Scientist: Which surface does this 75-residue minibinder cover on its target, a C40 family peptidase from Sphingobium? Here are the sequences.

Target: MSIGERIAAEALALVGTPFRLRGRDPRTGLDCVGLAMVAFGRAGLPVIEPPAYQLRGTSYRRAETVLGQAGLVDGQGDRPGDLVMVESGPMQLHLMIRANAGHVHAHAGLGRIVMMPGPSIWPVLGVWRAE

Starting binder: MTNEEKYELLKKEMKETISFLEDYIKKHPPDDDLTIFAKDELQEIKETKKRISPEMPELILFFLEVLRHVKEKLQ

Backbone model:
Amino acid sequence: MSIGERIAAEALALVGTPFRLRGRDPRTGLDCVGLAMVAFGRAGLPVIEPPAYQLRGTSYRRAETVLGQAGLVDGQGDRPGDLVMVESGPMQLHLMIRANAGHVHAHAGLGRIVMMPGPSIWPVLGVWRAE
Amino acid sequence: MTNEEKYELLKKEMKETISFLEDYIKKHPPDDDLTIFAKDELQEIKETKKRISPEMPELILFFLEVLRHVKEKLQ
């Protein structure tokens, strides 16, 4: 199993976990950063601890810096385990994990981690990949 | 339901939910947690509406559930 496939499998195992703003513990809830940190950690990668999010999430440039320093490379969003940053509304940045059938992410509206089927419907701002 | 029927249902439900959320935001304190939630969901729904199409039946069903849950949370 590739590292990306392990990341996607761990993200999928977290579907149904409660949403919690700034949540980092799957027993109590996760947000989109917590989902990525837990999925990467369980896949055997260094835990990424991005700086505190600004404007209800993380700025693109800040995320690019932190993810690049963690050794992630540019991806295209077409392989399991890709981290996909989208703009889900004005000033609303969101992180998702590519899985085979869609994207895993923490959805505040549904109150839980979900698998959203198919390609991202929201504009993609950046993609990072573990190798 | 056909994919086109699902899509028309979603468009109708989005229109109704947008109106519901706009009314909610107008009537509640702007700093309240549920008002902030309503504002965020409104923007996500509007962004989704710009891009959703009948060729996305699984995603249409996903967003129908989102709309139902959001309205239930705010009732």

Colleague: Its second and third helices lie across several strands and loops. The target offers a hydrophobic patch around M116, P117, I121 and W122, with H107 and the A108 to L110 loop beside it, and a more polar edge from S88 to Q92. All structures and changes in binding here are computed, not measured.

Scientist: Imagine a candidate differing from the start only by Q43V/E58F. How does its affinity compare?

Colleague: Predicted affinity is much lower. In the starting binder, Q43 rests against the target's P90, and E58 against its P117. Hydrophobic replacements might seem suited to prolines, but the candidate has no reliable placement on the target, so its contacts cannot explain the loss.

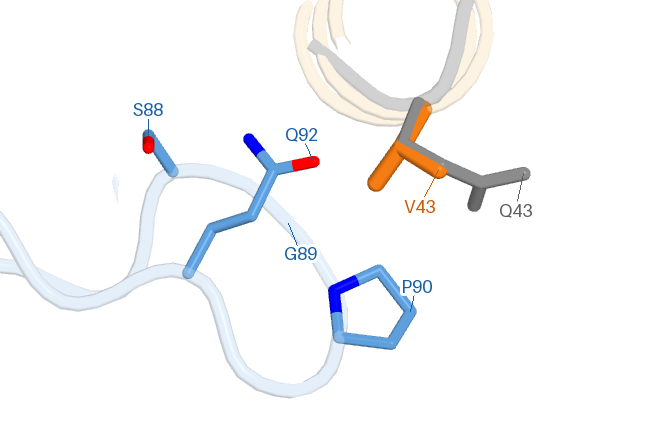
Q43V overlaid on the earlier pose near target P90 and Q92, with the old side chain gray, the new one orange and target residues blue. In every panel, a dashed line is a polar contact in that particular model; only those that persist from model to model count as bonds in the text.

Scientist: Is E41Q/Q43Y/E58V/H69I an upgrade?

Colleague: No, it is a large predicted downgrade, again without a dependable pose. Besides the two proline contacts, it alters binder E41, which hydrogen-bonds to the backbone of target G109, and H69, which touches target L110. No single mutation can be blamed.

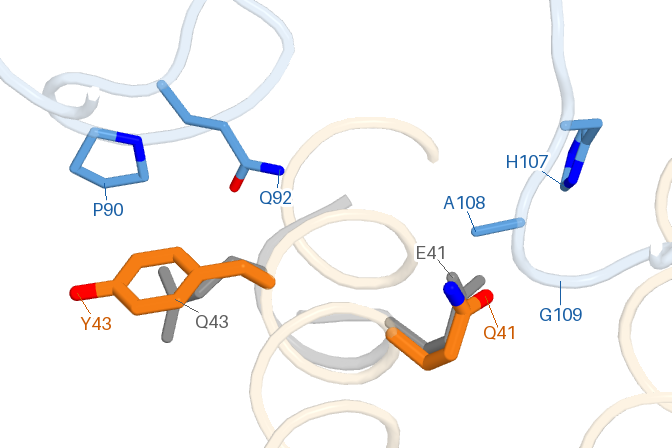
Q43Y and E41Q near target P90, Q92 and G109.

Scientist: True or false: E47R/T48V/R51L/V70P binds less tightly than the start.

Colleague: True, far less tightly by prediction, and its position is uncertain. Valine lacks the hydroxyl with which binder T48 hydrogen-bonds to target W122, and proline at 70 could distort the third helix beside target G109. Binder E47 and R51, which meet the target's S88 and I121, change too.

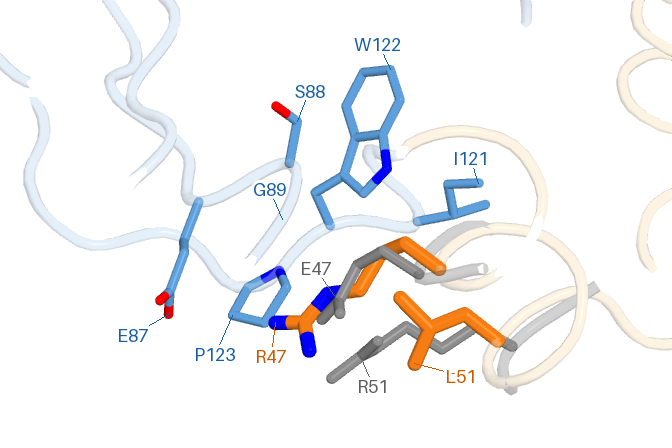
E47R and R51L near target S88, I121, W122 and P123.

Scientist: Is E41Q/E47T a gain or a loss?

Colleague: A predicted gain, making it the best design so far. Binder Q41 loses the hydrogen bond to target G109 but stays against it. T47 gives up contact with target W122 and hydrogen-bonds to the backbone of target S88, while binder R51 gains a bond to the backbone of target I121. A short polar side chain may suit that strand edge, though both mutations also remove negative charge and their effects aren't separated.

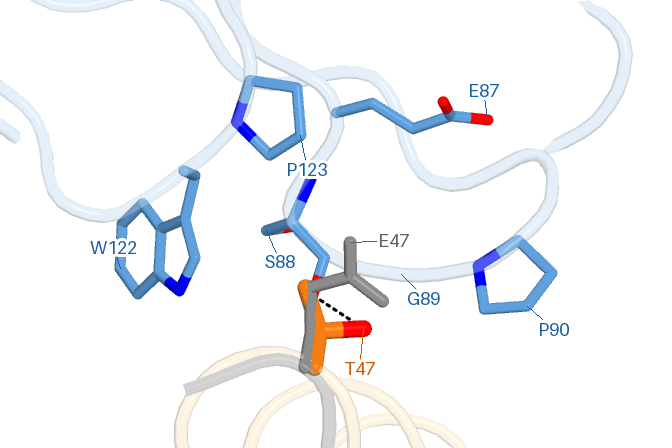
E47T beside target S88 and W122.

Scientist: True or false: adding F37N/E44H/L59Y/V70Y changes binding very little.

Colleague: False; predicted binding deteriorates sharply, and no convincing complex emerges. Binder E44 loses the carboxylate that hydrogen-bonds to target H107. F37 and V70, both against target G109, become polar and bulky respectively, and L59 puts a larger ring where it had met the hydrophobic patch. Any of these could matter.

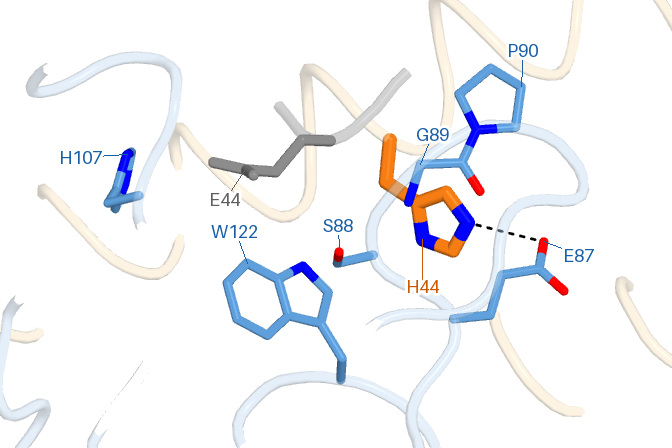
E44H near target H107 and W122.

Scientist: Suppose we take D40E/Q43T/L59F/V66L instead. How does affinity compare?

Colleague: It is expected to be much lower. Binder E40 lacks the old salt bridge to target R56 and only grazes target Q92, and T43 shifts from the target's P90 to G89 and Q92. L66 adds contact with target G109, but F59 loses target P117, and binder F63 comes away from target M116 and I121. Larger side chains may be crowding the hydrophobic contact.

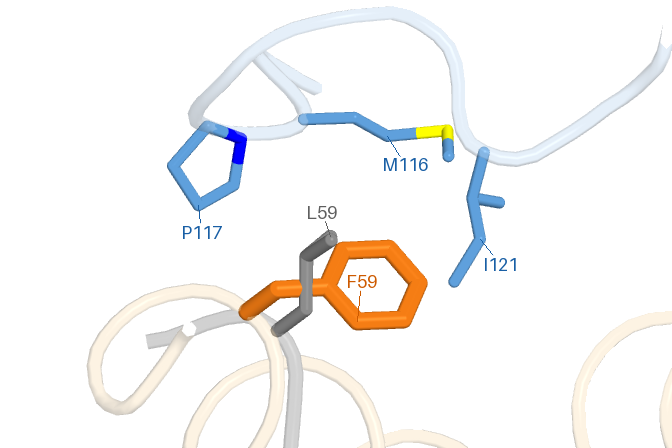
L59F beside target M116, P117 and I121.

Scientist: Does E44G/F62L/F63L/V66A improve on the best design so far?

Colleague: No, it is predicted to be far worse, with no trustworthy pose. Every side chain shrinks. Binder F62 covers the target's L110, V114 and M116, F63 covers its M116, I121 and W122, and E44 and V66 both meet its H107. Trimming them together probably hollows out the interface.

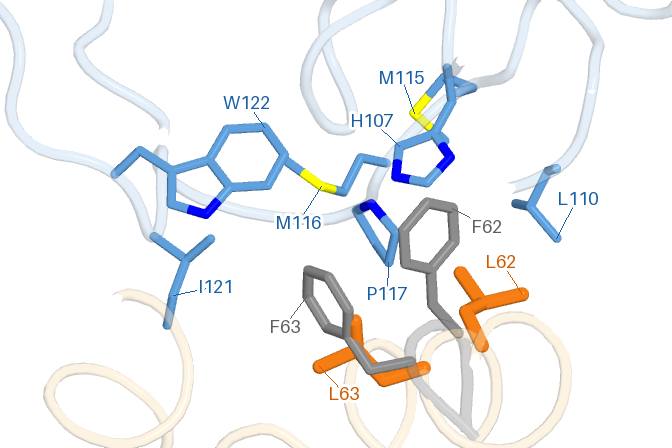
F62L and F63L overlaid on the earlier pose near target L110, M116, I121 and W122.

Scientist: True or false: E44I/R51L/L59F/V70W weakens binding.

Colleague: True, severely, in a prediction that cannot place the binder reliably. Isoleucine and leucine cannot make the side-chain hydrogen bonds of binder E44 and R51 to target H107 and I121. Meanwhile, large rings replace L59 on the hydrophobic patch and V70 at target G109. More hydrophobic surface does not ensure a better fit.

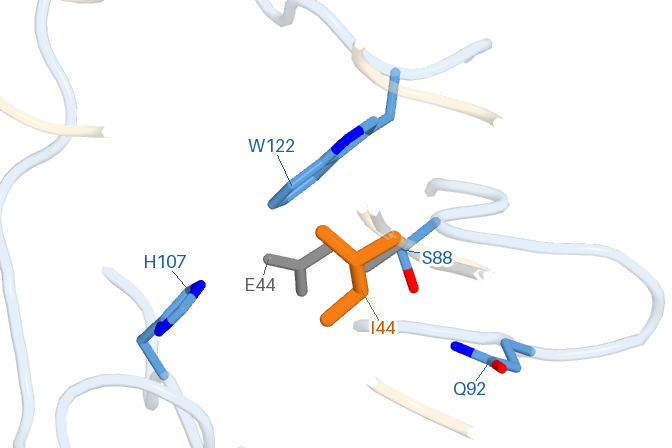
E44I overlaid on the earlier pose near target H107 and W122.

Scientist: Gain or loss for D40E/E58S/L67A/H69E?

Colleague: A computed gain, and this becomes the best design so far. Binder E40 loses the salt bridge to target R56 but keeps the backbone hydrogen bond and contact with target Q92. S58 still meets target P117, E69 still meets target L110, and position 67 has no steady contact before or after. These contacts don't explain the improvement. D40E also appeared in a much weaker candidate, so its company seems to matter.

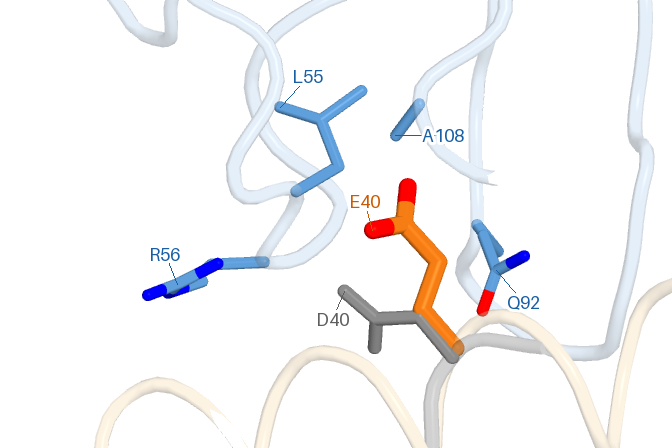
D40E near target R56 and Q92.

Scientist: True or false: F37M/E44R/F62L/F63A makes little difference.

Colleague: False; modelled binding falls steeply and the pose is unresolved. The binder loses the ring beside target A108 and G109 and both rings on the hydrophobic patch. Arginine also reverses the charge facing target H107, so several supports probably go at once.

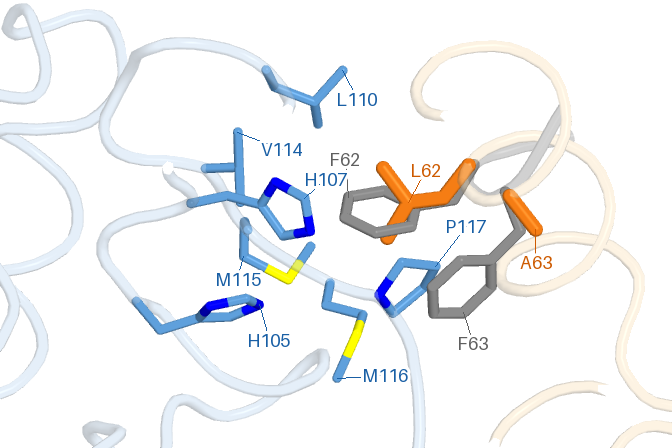
F62L and F63A overlaid on the earlier pose near target L110, V114, M116 and P117.

Scientist: Picture the best design so far with R51Y/S58A/F63W/E69Q. What happens to affinity?

Colleague: It is predicted to drop greatly, without a credible complex. Binder positions 58 and 69 change modestly beside target P117 and L110, and 51 loses the arginine bonded to target I121. Tryptophan may be too large for the space F63 fills among target M116, I121 and W122, but this candidate cannot establish that.

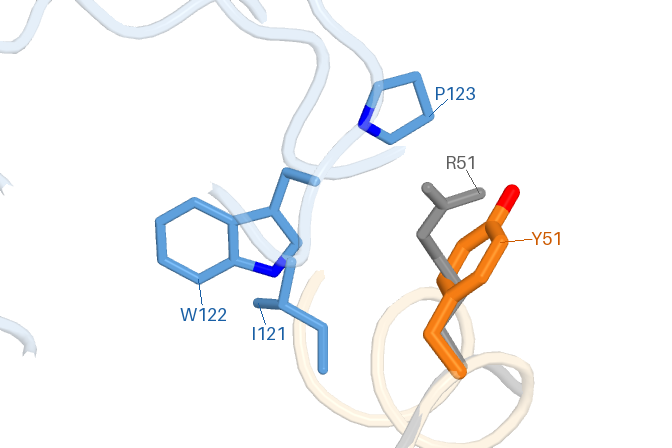
R51Y overlaid on the earlier pose near target I121 and P123.

Scientist: Is F62Y/R68Y an upgrade?

Colleague: No, it is a sideways move in predicted binding, and isn't kept. Binder Y62 retains the contacts with target L110, V114, M116 and P117, and adds a hydrogen bond to target H105. Position 68 has no steady contact either way. The hydroxyl seems to fit, though its bond may only repay the cost of leaving water.

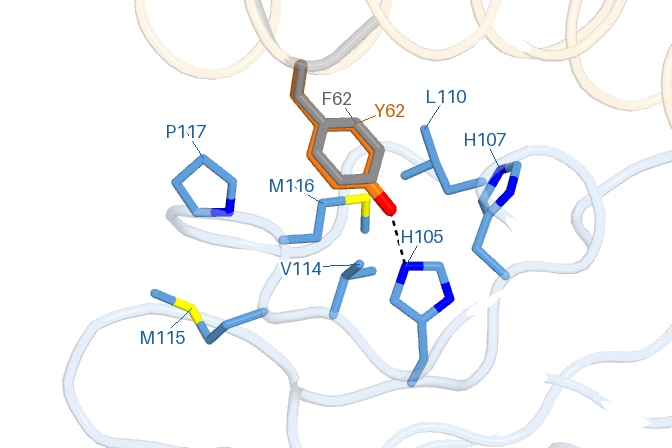
F62Y near target H105, L110, V114 and M116.

Scientist: True or false: T47F/L61N/V70I/K73R binds less tightly.

Colleague: True, it is expected to be weaker. Binder F47 spreads over the target's E87 to P90 and P123, but loses the hydrogen bond to S88. I70 hardly reaches target G109, R73 trades contact with target G109 and L110 for a bond to the A108 backbone, and N61 stays off the interface. Binder E40, Q43 and M56 also lose contacts, though Q43 picks up target Q92. The extra bulk may displace neighbours.

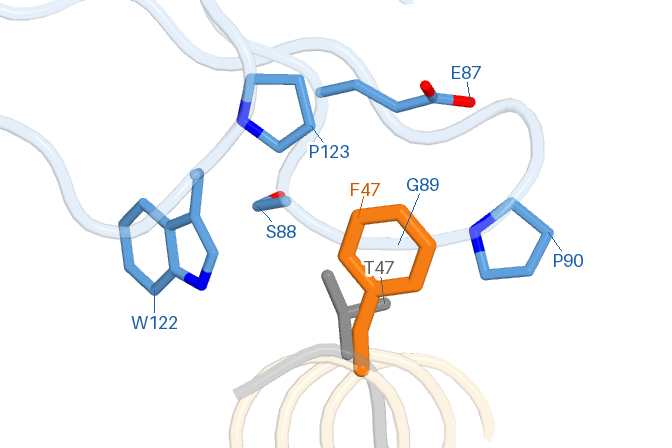
T47F beside target E87, S88, P90 and P123.

Scientist: Does R51H/L59A come out as a gain or a loss?

Colleague: A large predicted loss. Binder H51 still touches target I121 and P123 but loses the hydrogen bond. A59 leaves target M116 and I121 and only brushes P117, which plausibly opens a gap. Binder T48 now meets target I121 and E69 forms a salt bridge with target R112, apparently without compensating.

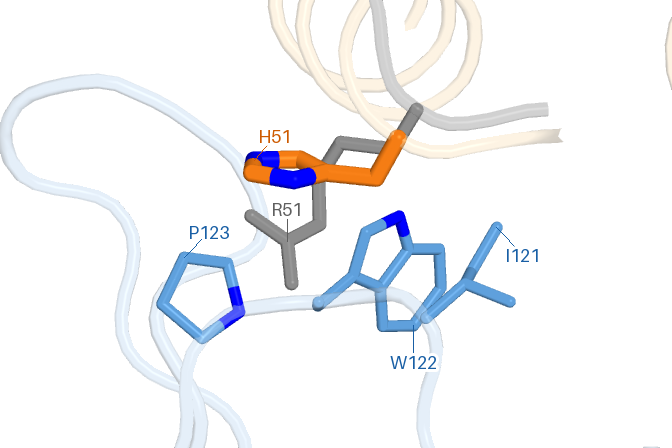
R51H beside target I121 and P123.

Scientist: True or false: R51Y/E72K changes binding very little.

Colleague: True, as predicted, and it isn't carried forward. Binder Y51 lies against target I121 and P123 without the hydrogen bond, and position 72 stays clear of the target. That bond therefore looks dispensable, at least with tyrosine. This points toward L59A in the previous candidate, and away from R51Y in the one containing F63W.

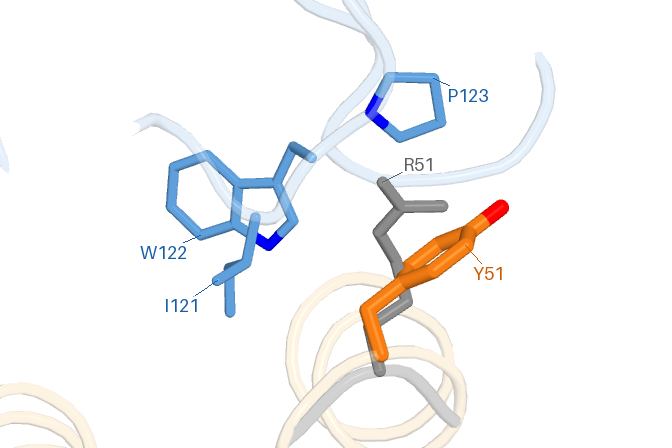
R51Y beside target I121 and P123.

Scientist: Imagine E40D/S58E/F63W/E69H. How does that compare?

Colleague: Predicted affinity is lower. Three mutations restore starting residues: binder D40 now scarcely meets target Q92, while E58 and H69 keep their partners. W63 holds target M116 and W122 but loses I121, which binder T48 picks up, and binder E44 loses some contact with target H107. That fits tryptophan being oversized, but the reversions could also account for the loss.

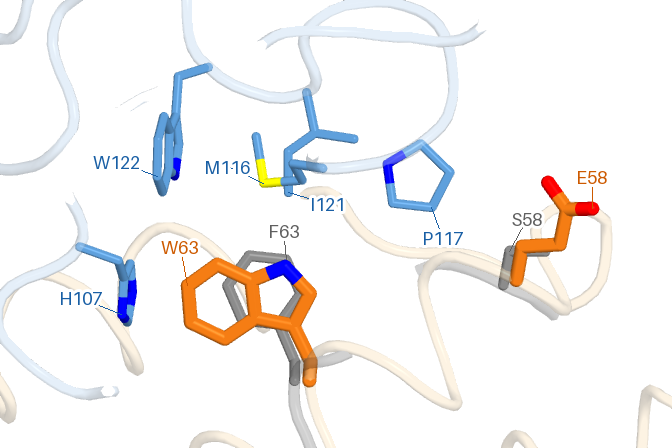
F63W and S58E near target M116, P117, I121 and W122.

Scientist: Would F37N/E44V/T48I/E65Q be an upgrade?

Colleague: No, it is a steep downgrade by prediction. Binder V44 and I48 cannot hydrogen-bond to target H107 and W122, and make only glancing contacts. N37 loosens from target A108 and G109. Q65 loses target L110 and the salt bridge to target R112, which binder E69 takes over. Binder E40, T47 and R51 lose interactions too, suggesting that the second helix loosens along its length.

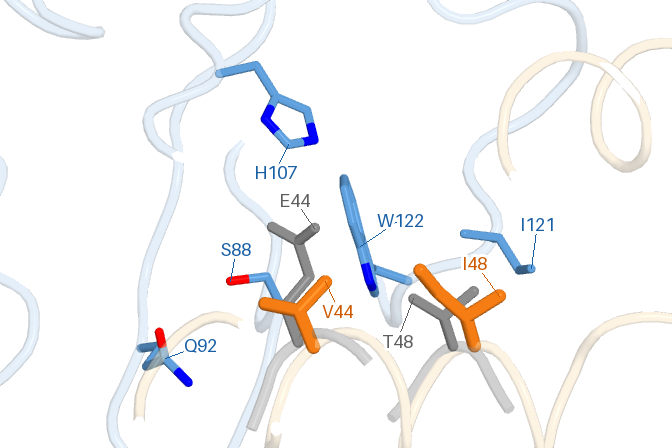
E44V and T48I near target H107, I121 and W122.

Scientist: True or false: E44K/S58R/E65D/K73E binds less tightly.

Colleague: True, with a large predicted loss and no settled pose. Lysine reverses the binder's charge facing target H107, and aspartate at 65 may be too short to reach target R112. Arginine adds bulk beside target P117, and position 73 switches charge beside target G109 and L110. Their contributions cannot be separated.

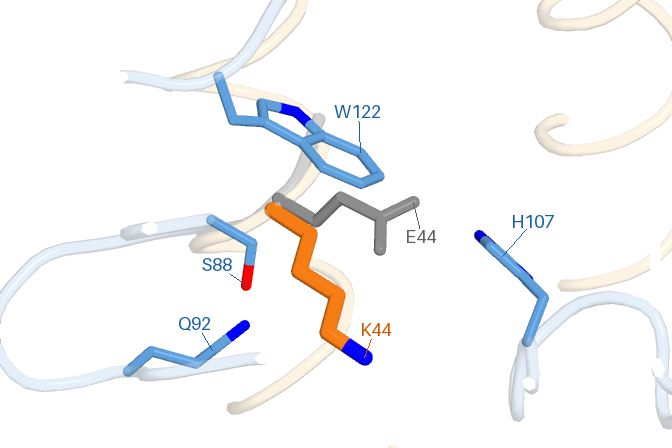
E44K overlaid on the earlier pose near target H107 and W122.

Scientist: Which design is best overall?

Colleague: The one carrying D40E/E41Q/E47T/E58S/L67A/H69E. It is predicted to bind far better than the start, with a confidently modelled interface.

Final binder: MTNEEKYELLKKEMKETISFLEDYIKKHPPDDDLTIFAKEQLQEIKTTKKRISPEMPSLILFFLEVAREVKEKLQ

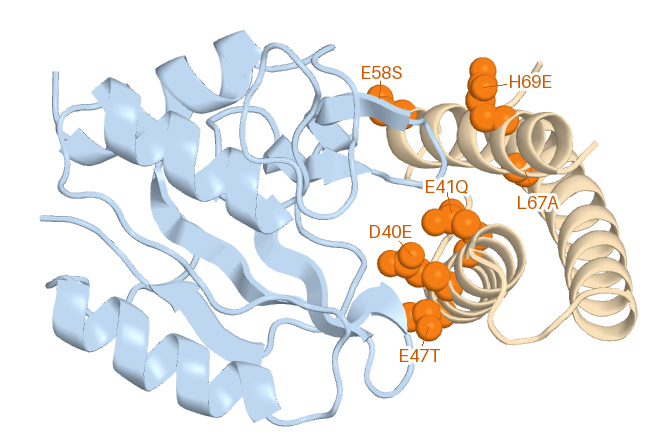
The final complex, with the target pale blue, the binder pale orange and side chains that differ from the start as orange spheres.

Scientist: What does this target want from a binder?

Colleague: The predictions favor closely fitted hydrophobic side chains over the target's L110, V114, M116, I121 and W122. On the binder, that means leucine at 59, phenylalanine or tyrosine at 62, phenylalanine at 63 and valine at 66, with F37 and V70 against target G109.

They also favor polar partners: binder E44 for target H107, T48 for target W122, T47 for the target's S88 backbone and E65 near target R112. Every candidate replacing E44 fares far worse, though none changes it alone. Binder position 51 accepts arginine or tyrosine against target I121 and P123, and the best design has E40, Q41, S58 and E69 around the rim.

The predictions argue against shrinking or enlarging binder L59 and F63, adding bulk at 70, and trading the hydrogen-bonding residues at 44, 47 and 48 for hydrophobic ones. Because the mutations come in groups, these preferences are inferences about each position.